# Mutating a minibinder against a WXG100 family target

The target is a WXG100 family type VII secretion target from Nonomuraea.

Target sequence: MENVKPDTRYLTPDAIGEVRRSIREELLPIFTEVRQIFEENKAVDFPGWGAVGEWTVGALYRSLLDSFLRDADAVLAVLGKWEGEDLKHAEQNWRTAEDLAVQRVKP

Starting binder: DDVGARLRRALRRLGIDPSLVDEAIRQARRRVDEAAEVLRAEGDDPADVERRIRILWRLVDALGRVREVLARLS

Predicted structure:
Amino acid sequence: MENVKPDTRYLTPDAIGEVRRSIREELLPIFTEVRQIFEENKAVDFPGWGAVGEWTVGALYRSLLDSFLRDADAVLAVLGKWEGEDLKHAEQNWRTAEDLAVQRVKP
Amino acid sequence: DDVGARLRRALRRLGIDPSLVDEAIRQARRRVDEAAEVLRAEGDDPADVERRIRILWRLVDALGRVREVLARLS
Repeated sequence: MENVKPDTRYLTPDAIGEVRRSIREELLPIFTEVRQIFEENKAVDFPGWGAVGEWTVGALYRSLLDSFLRDADAVLAVLGKWEGEDLKHAEQNWRTAEDLAVQRVKP
Repeated sequence: DDVGARLRRALRRLGIDPSLVDEAIRQARRRVDEAAEVLRAEGDDPADVERRIRILWRLVDALGRVREVLARLS
């Protein structure tokens, strides 16, 4: 059996499926929560720091939140692609290889 | 265990590098520290300053939670 396929001990369809599940059920919700928090707090007016302070410090704060929102969106996009495309296709390909190896072993 | 090790290797084979999370955490901490310094120096309302700094730390916390998930799967 071990000599029938390439060494697949590093990747199995079940291991890939577990990665996909972790991305979908744990990682994506974390970043979605962060995105929501930052989006809700981006537009908050800066309290009474004087007109100059509000325009400079408030702009810095809003710029940083915008940067974090862009980072969160980029992470969500990458994780979504990995879960829905790259890892999905990898899982399917490894399952097909397992099915073919089983067929060849059966007389 | 074996599943976690396979998960980390699979992530690396697909171009996902766990060290990028560590660098993202360092970068986020640095940026939040810099912003906090400015907010504390310029803010007249300490409670509002603290609240805004806590919001910024939510990103760092989220990245730490991501690293914990990856570590548990190893």

Every structure here is a model, and every effect on binding comes from calculation rather than experiment.

1. R31W+G43F in the binder is predicted to weaken binding relative to the starting design, which stays the incumbent. In that design, binder Arg31 lies against target Leu64 and hydrogen-bonds to Ser67, while binder loop residue Gly43 grazes target Trp49. Tryptophan may not reproduce that hydrogen bond, and phenylalanine restricts a flexible backbone. The mutant cannot be placed reliably on the target, so either explanation is conjecture.

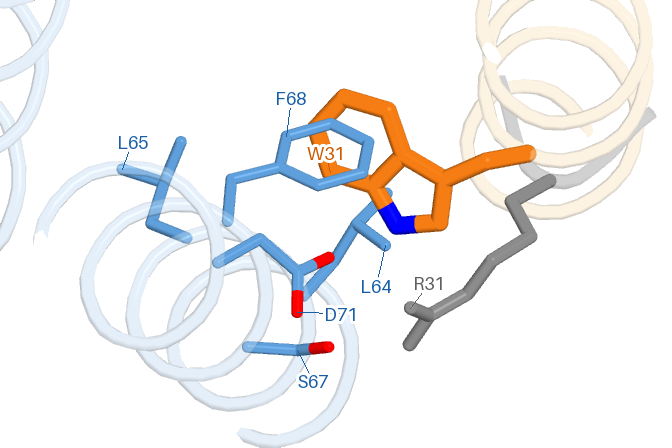
R31W near target Leu64, Ser67 and Phe68, overlaid on the earlier pose, with the old side chain gray, the new one orange and target residues blue. Each close-up shows one of several predicted models, with close polar atoms joined by dashes; the description keeps to bonds found in a majority of the models.

2. With L39N+R52E+V66N, predicted binding is much weaker. Binder Leu39, in helix 2, normally covers target Trp49 and Val57. In helix 3, Arg52 hydrogen-bonds to the target's Asp45 backbone and rests on Tyr61, and Val66 meets target Leu27, Ile30 and Phe31. Making two greasy contacts polar while reversing a charge plausibly costs a lot, but no dependable pose emerges to apportion the damage.

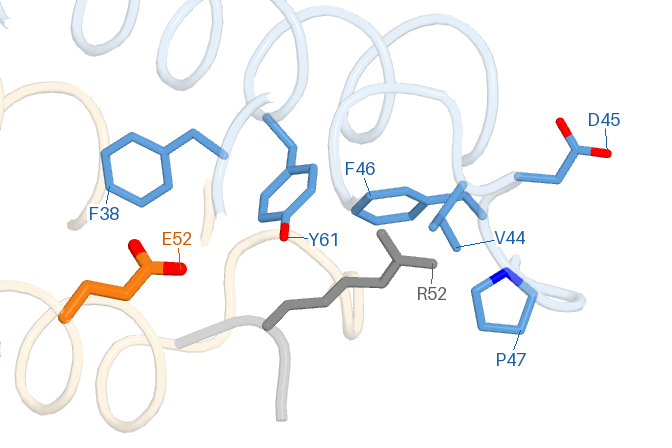
R52E overlaid on the earlier pose, near target Asp45, Phe46 and Tyr61.

3. D33E+D48E is computed to be favorable and becomes the incumbent. Both mutations lengthen an acidic side chain. Binder position 33, in helix 2, has no lasting target contact before or after, and position 48, in helix 3, gives up a faint touch on target Trp49. The contacts don't explain the gain, though glutamate's greater helix propensity could contribute.

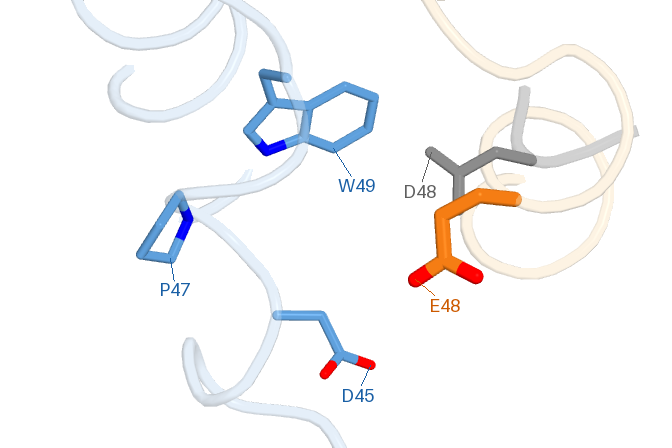
D48E beside target Asp45, Pro47 and Trp49.

4. L11I+R51N+L59Y is predicted to strengthen binding greatly, and all three mutations carry forward. Binder position 11, in helix 1, keeps its contact with target Trp82, while position 51 loses a marginal one with target Asn41. Tyr59, midway along binder helix 3, meets target Phe38 and Phe68 as leucine did, but now offers them an aromatic ring. The pose shifts, and binder Leu56 regains a contact with target Leu65 that the previous step had lost. The ring is an attractive explanation, though this mutant doesn't isolate it.

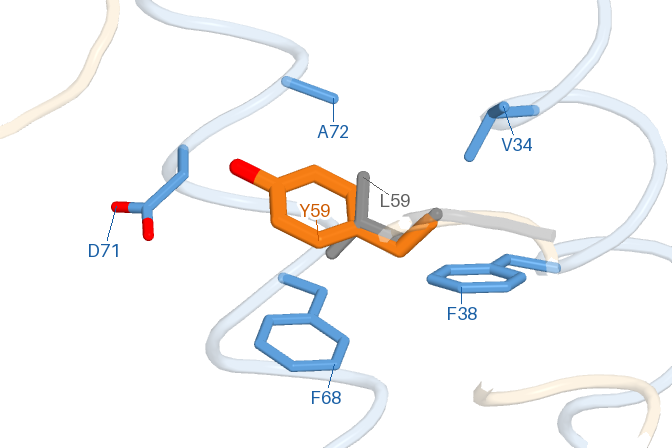
L59Y among target Val34, Phe38, Phe68 and Ala72.

5. L7N+Y59L is far less likely to bind, by the model. Binder Leu7, in helix 1, only brushes target Val75, and asparagine makes no consistent contact here. Leucine at 59 keeps target Phe68 but trades Phe38 for Ile37 as the binder moves. Binder Arg31 picks up a salt bridge to target Asp71, evidently too little to compensate. Suspicion falls on the lost ring, but two residues have changed.

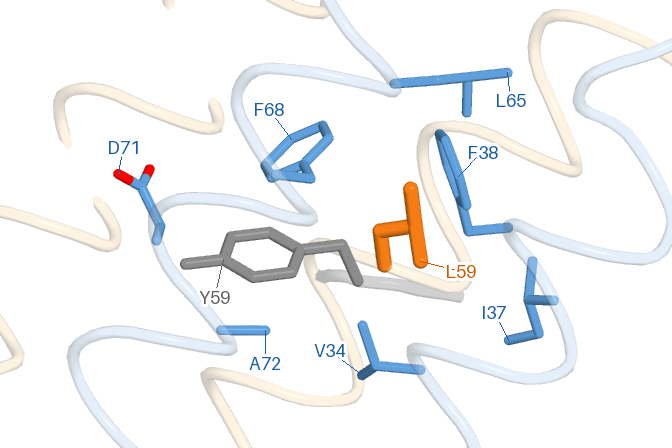
Y59L near target Ile37, Phe38 and Phe68.

6. R52Y is computed to be unfavorable. In the incumbent, binder Arg52 hydrogen-bonds to both the side chain and backbone of target Asn41 and leans on Trp49 and Tyr61. Tyrosine contacts target Val44, Phe46 and Tyr61 but makes neither hydrogen bond. The pose also shifts, and binder Leu39 leaves target Trp49. This loop region seems to reward arginine's combination of a flexible stem and a hydrogen-bonding tip.

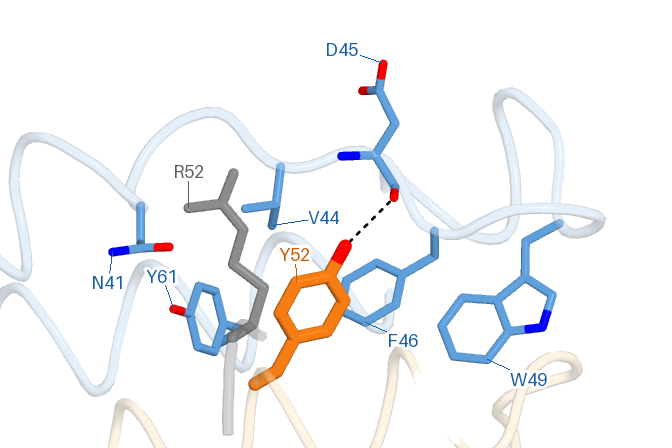
R52Y near target Asn41, Val44, Phe46 and Tyr61.

7. For A62Y, predicted binding is much weaker. Binder Ala62, in helix 3, sits just within reach of target Ile30 and Val34. Tyrosine engages both, adds Ile37 and hydrogen-bonds to Glu33, but binder Arg58 loses its salt bridge to that same target glutamate. The ring probably crowds a spot where the helices approach closely, displacing a more useful interaction.

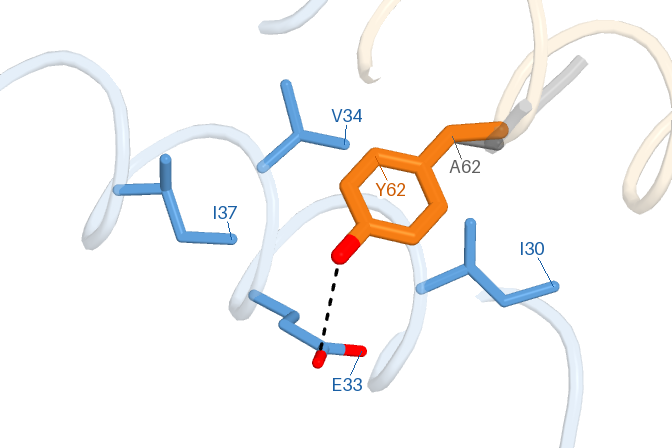
A62Y against target Ile30, Glu33, Val34 and Ile37.

8. R52W is predicted to weaken binding. The indole spreads over target Val44, Phe46, Trp49, Val57 and Tyr61, yet arginine's hydrogen bonds to Asn41 are gone. Binder Leu39 again loses target Trp49, and binder Glu48 loses target Gly48. As with tyrosine, extra nonpolar surface apparently cannot pay for the missing polar contacts and disturbed neighbors.

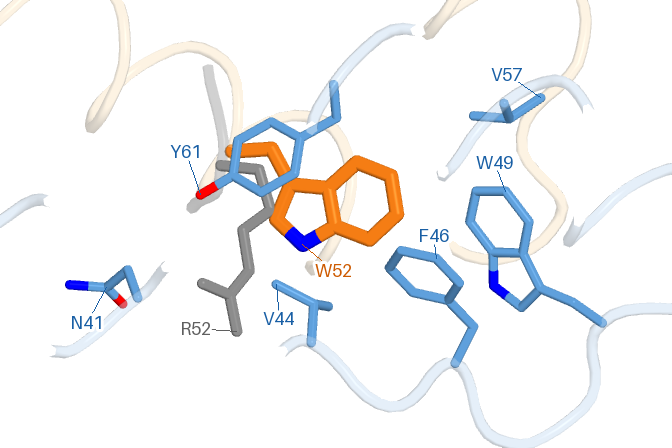
R52W among target Val44, Phe46, Trp49, Val57 and Tyr61.

9. I11V+V38P+L39K is computed to be strongly unfavorable. All three binder positions disengage: 11 from target Trp82, 38 from Leu60, and 39 from Trp49 and Val57. Valine has less reach, proline can distort helix 2, and lysine brings a charge to a hydrophobic patch. Any of these could contribute.

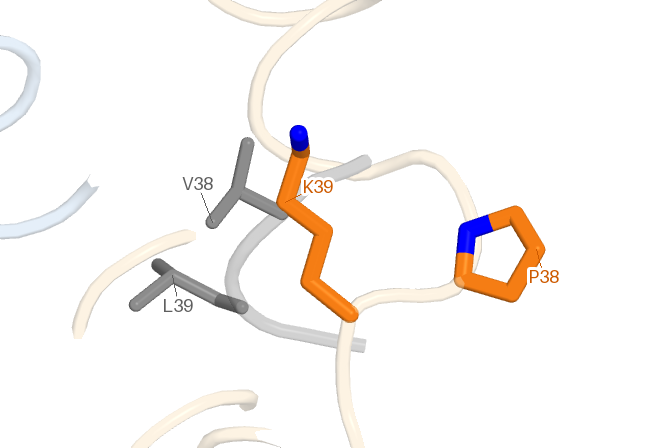
L39K and V38P, with the old binder overlaid on the new pose and no target residue in view.

10. I11Y leaves predicted binding essentially unchanged, so isoleucine stays. Tyrosine keeps the contact with target Trp82 and extends to Val19, while binder Arg31 gains target Phe68. There seems to be room for a ring on this part of helix 1, but little reward for it.

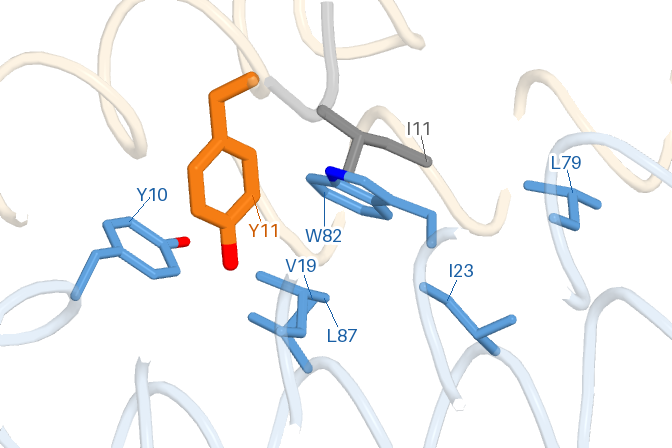
I11Y near target Val19 and Trp82.

11. By the model, R31K+Y59I is much less likely to bind. Lysine keeps the charge of binder Arg31 but lacks its guanidinium group, and may serve target Ser67 less well. Isoleucine removes the ring between target Phe38 and Phe68. The mutant's placement is too uncertain to read contacts from, although the result fits a preference for tyrosine at 59.

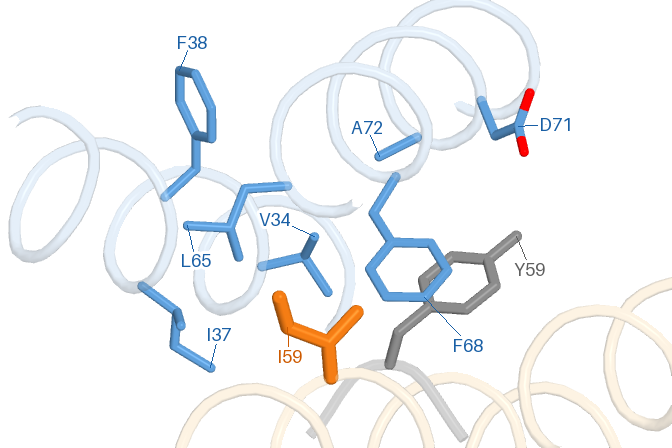
Y59I near target Val34, Phe38 and Phe68.

12. V32P+D45E+I55L is predicted to weaken binding sharply. In the incumbent, binder Val32 touches target Phe68, loop residue Asp45 skims target Gly48, and Ile55 lies against target Phe38 and Asn41. Proline in the middle of helix 2 is the natural suspect, since the other mutations are conservative, but they are not separated and the model finds no trustworthy pose.

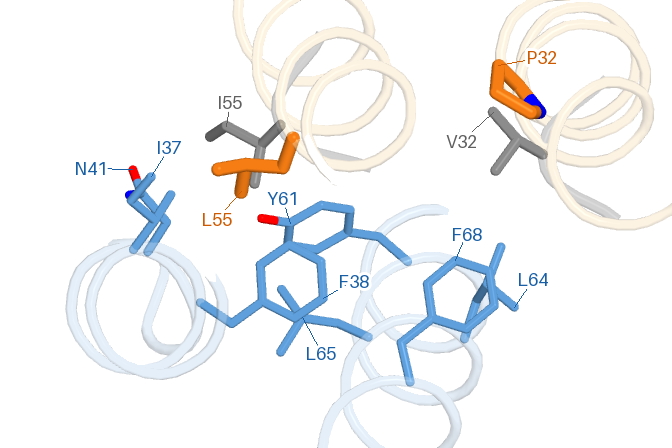
I55L and V32P overlaid on the earlier pose, near target Phe38, Asn41 and Phe68.

13. With L7N alone, predicted binding is stronger, and this mutant takes over as the incumbent. Binder position 7 exchanges its glancing contact with target Val75 for one with Leu11, in the target's N-terminal loop, while binder Val49 loses target Trp49. These changes don't clearly account for the gain. The result does clarify mutant 5, built on the same parent: the large loss there points to Y59L.

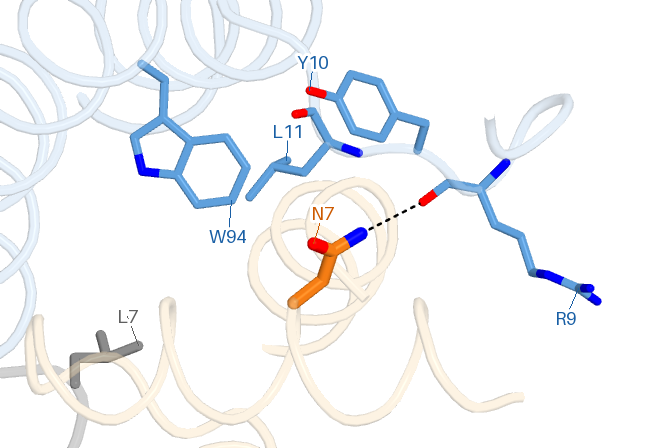
L7N near target Arg9, Tyr10, Leu11 and Trp94, with the old binder overlaid on the new pose.

14. L70F makes no appreciable difference to predicted binding and is not kept. Binder Leu70, near the end of helix 3, touches target Trp82, and phenylalanine adds Ile23, Leu79 and Leu87. Elsewhere, binder Asp44 gains a backbone hydrogen bond to target Gly48, and binder Val49 recovers target Trp49. The pocket accepts the ring, but the contacts don't reveal why nothing is gained.

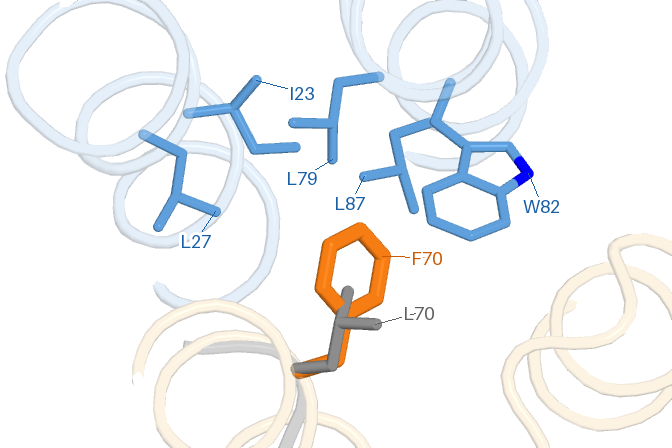
L70F among target Ile23, Leu79, Trp82 and Leu87.

15. V38I+R52M+V66F is less likely to bind, by the model. Binder position 38 still meets target Leu60, and 66 still meets Leu27 and Phe31. In this incumbent, binder Arg52 hydrogen-bonds to the target's Asp45 backbone and, through its own backbone, to Tyr61. Methionine lies against target Val44, Phe46 and Tyr61 without those bonds. The pose shifts, and binder Ile16, Leu39 and Val69 each lose a partner. Removing arginine may be enough to explain this, though the other mutations could share the cost.

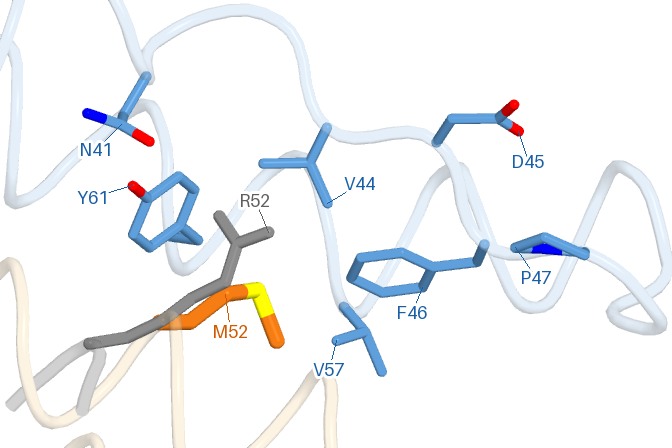
R52M near target Val44, Asp45, Phe46 and Tyr61.

16. R52A is computed to be unfavorable. Alanine still touches target Phe46 and Tyr61, but the hydrogen bonds vanish and the binder shifts. Binder Arg72 gains a salt bridge to target Glu26, while binder Ile16, Leu39 and Ile55 lose target Leu87, Tyr61 and Ile37, respectively. Since small and large replacements both fall short, arginine's polar reach probably matters more than size.

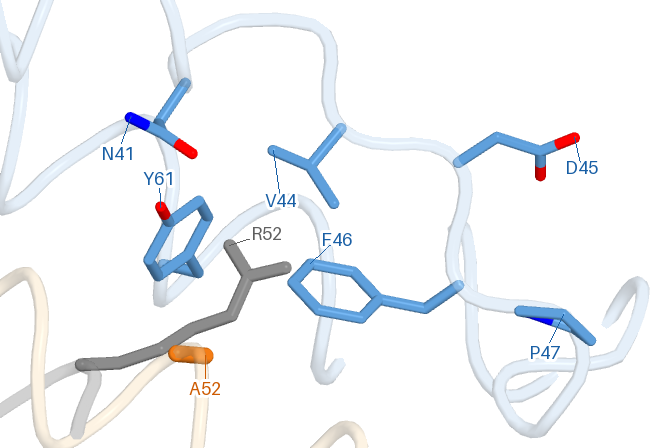
R52A near target Asp45, Phe46 and Tyr61.

The best design is mutant 13, which carries L7N+L11I+D33E+D48E+R51N+L59Y. Its predicted binding is much stronger than the starting design's, and its interface is modelled with confidence.

Final binder: DDVGARNRRAIRRLGIDPSLVDEAIRQARRRVEEAAEVLRAEGDDPAEVENRIRILWRYVDALGRVREVLARLS

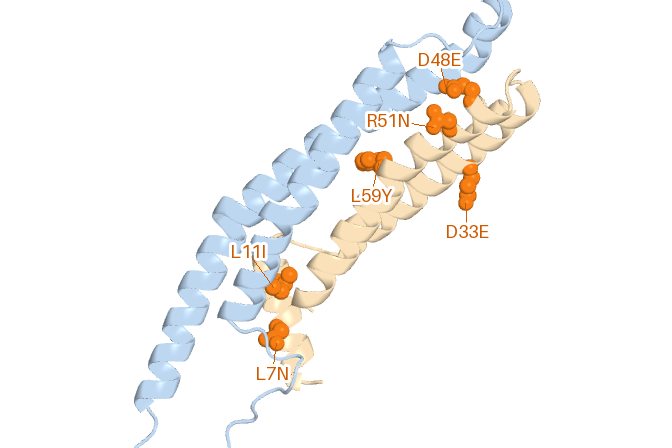
The whole final complex, with the target pale blue, the binder pale orange and side chains that differ from the start as orange spheres.

Against this target, the predictions favor a long hydrophobic helical face with polar contacts along its margins. At the center they favor tyrosine at binder position 59, which in the final model sits among target Phe31, Val34, Phe38, Phe68 and Ala72. Binder Ile55, Leu56, Leu63 and Val66 extend that surface, and Val32, Val38 and Leu39 contribute from helix 2, though none of these was tested alone. Position 52 does best as arginine, hydrogen-bonding to the target's Asn41–Asp45 stretch. Position 62 does better small, leaving binder Arg58 paired with target Glu33, and asparagine beats leucine at position 7.

The predictions argue against trading Tyr59 for an aliphatic residue, replacing Arg52 or putting a ring at 62. Less certainly, since the evidence comes from combined mutations, they disfavor replacing Arg31, placing proline in helix 2 and making positions 39 or 66 polar. Rings at binder positions 11 and 70 are tolerated, but their added contacts bring no predicted advantage.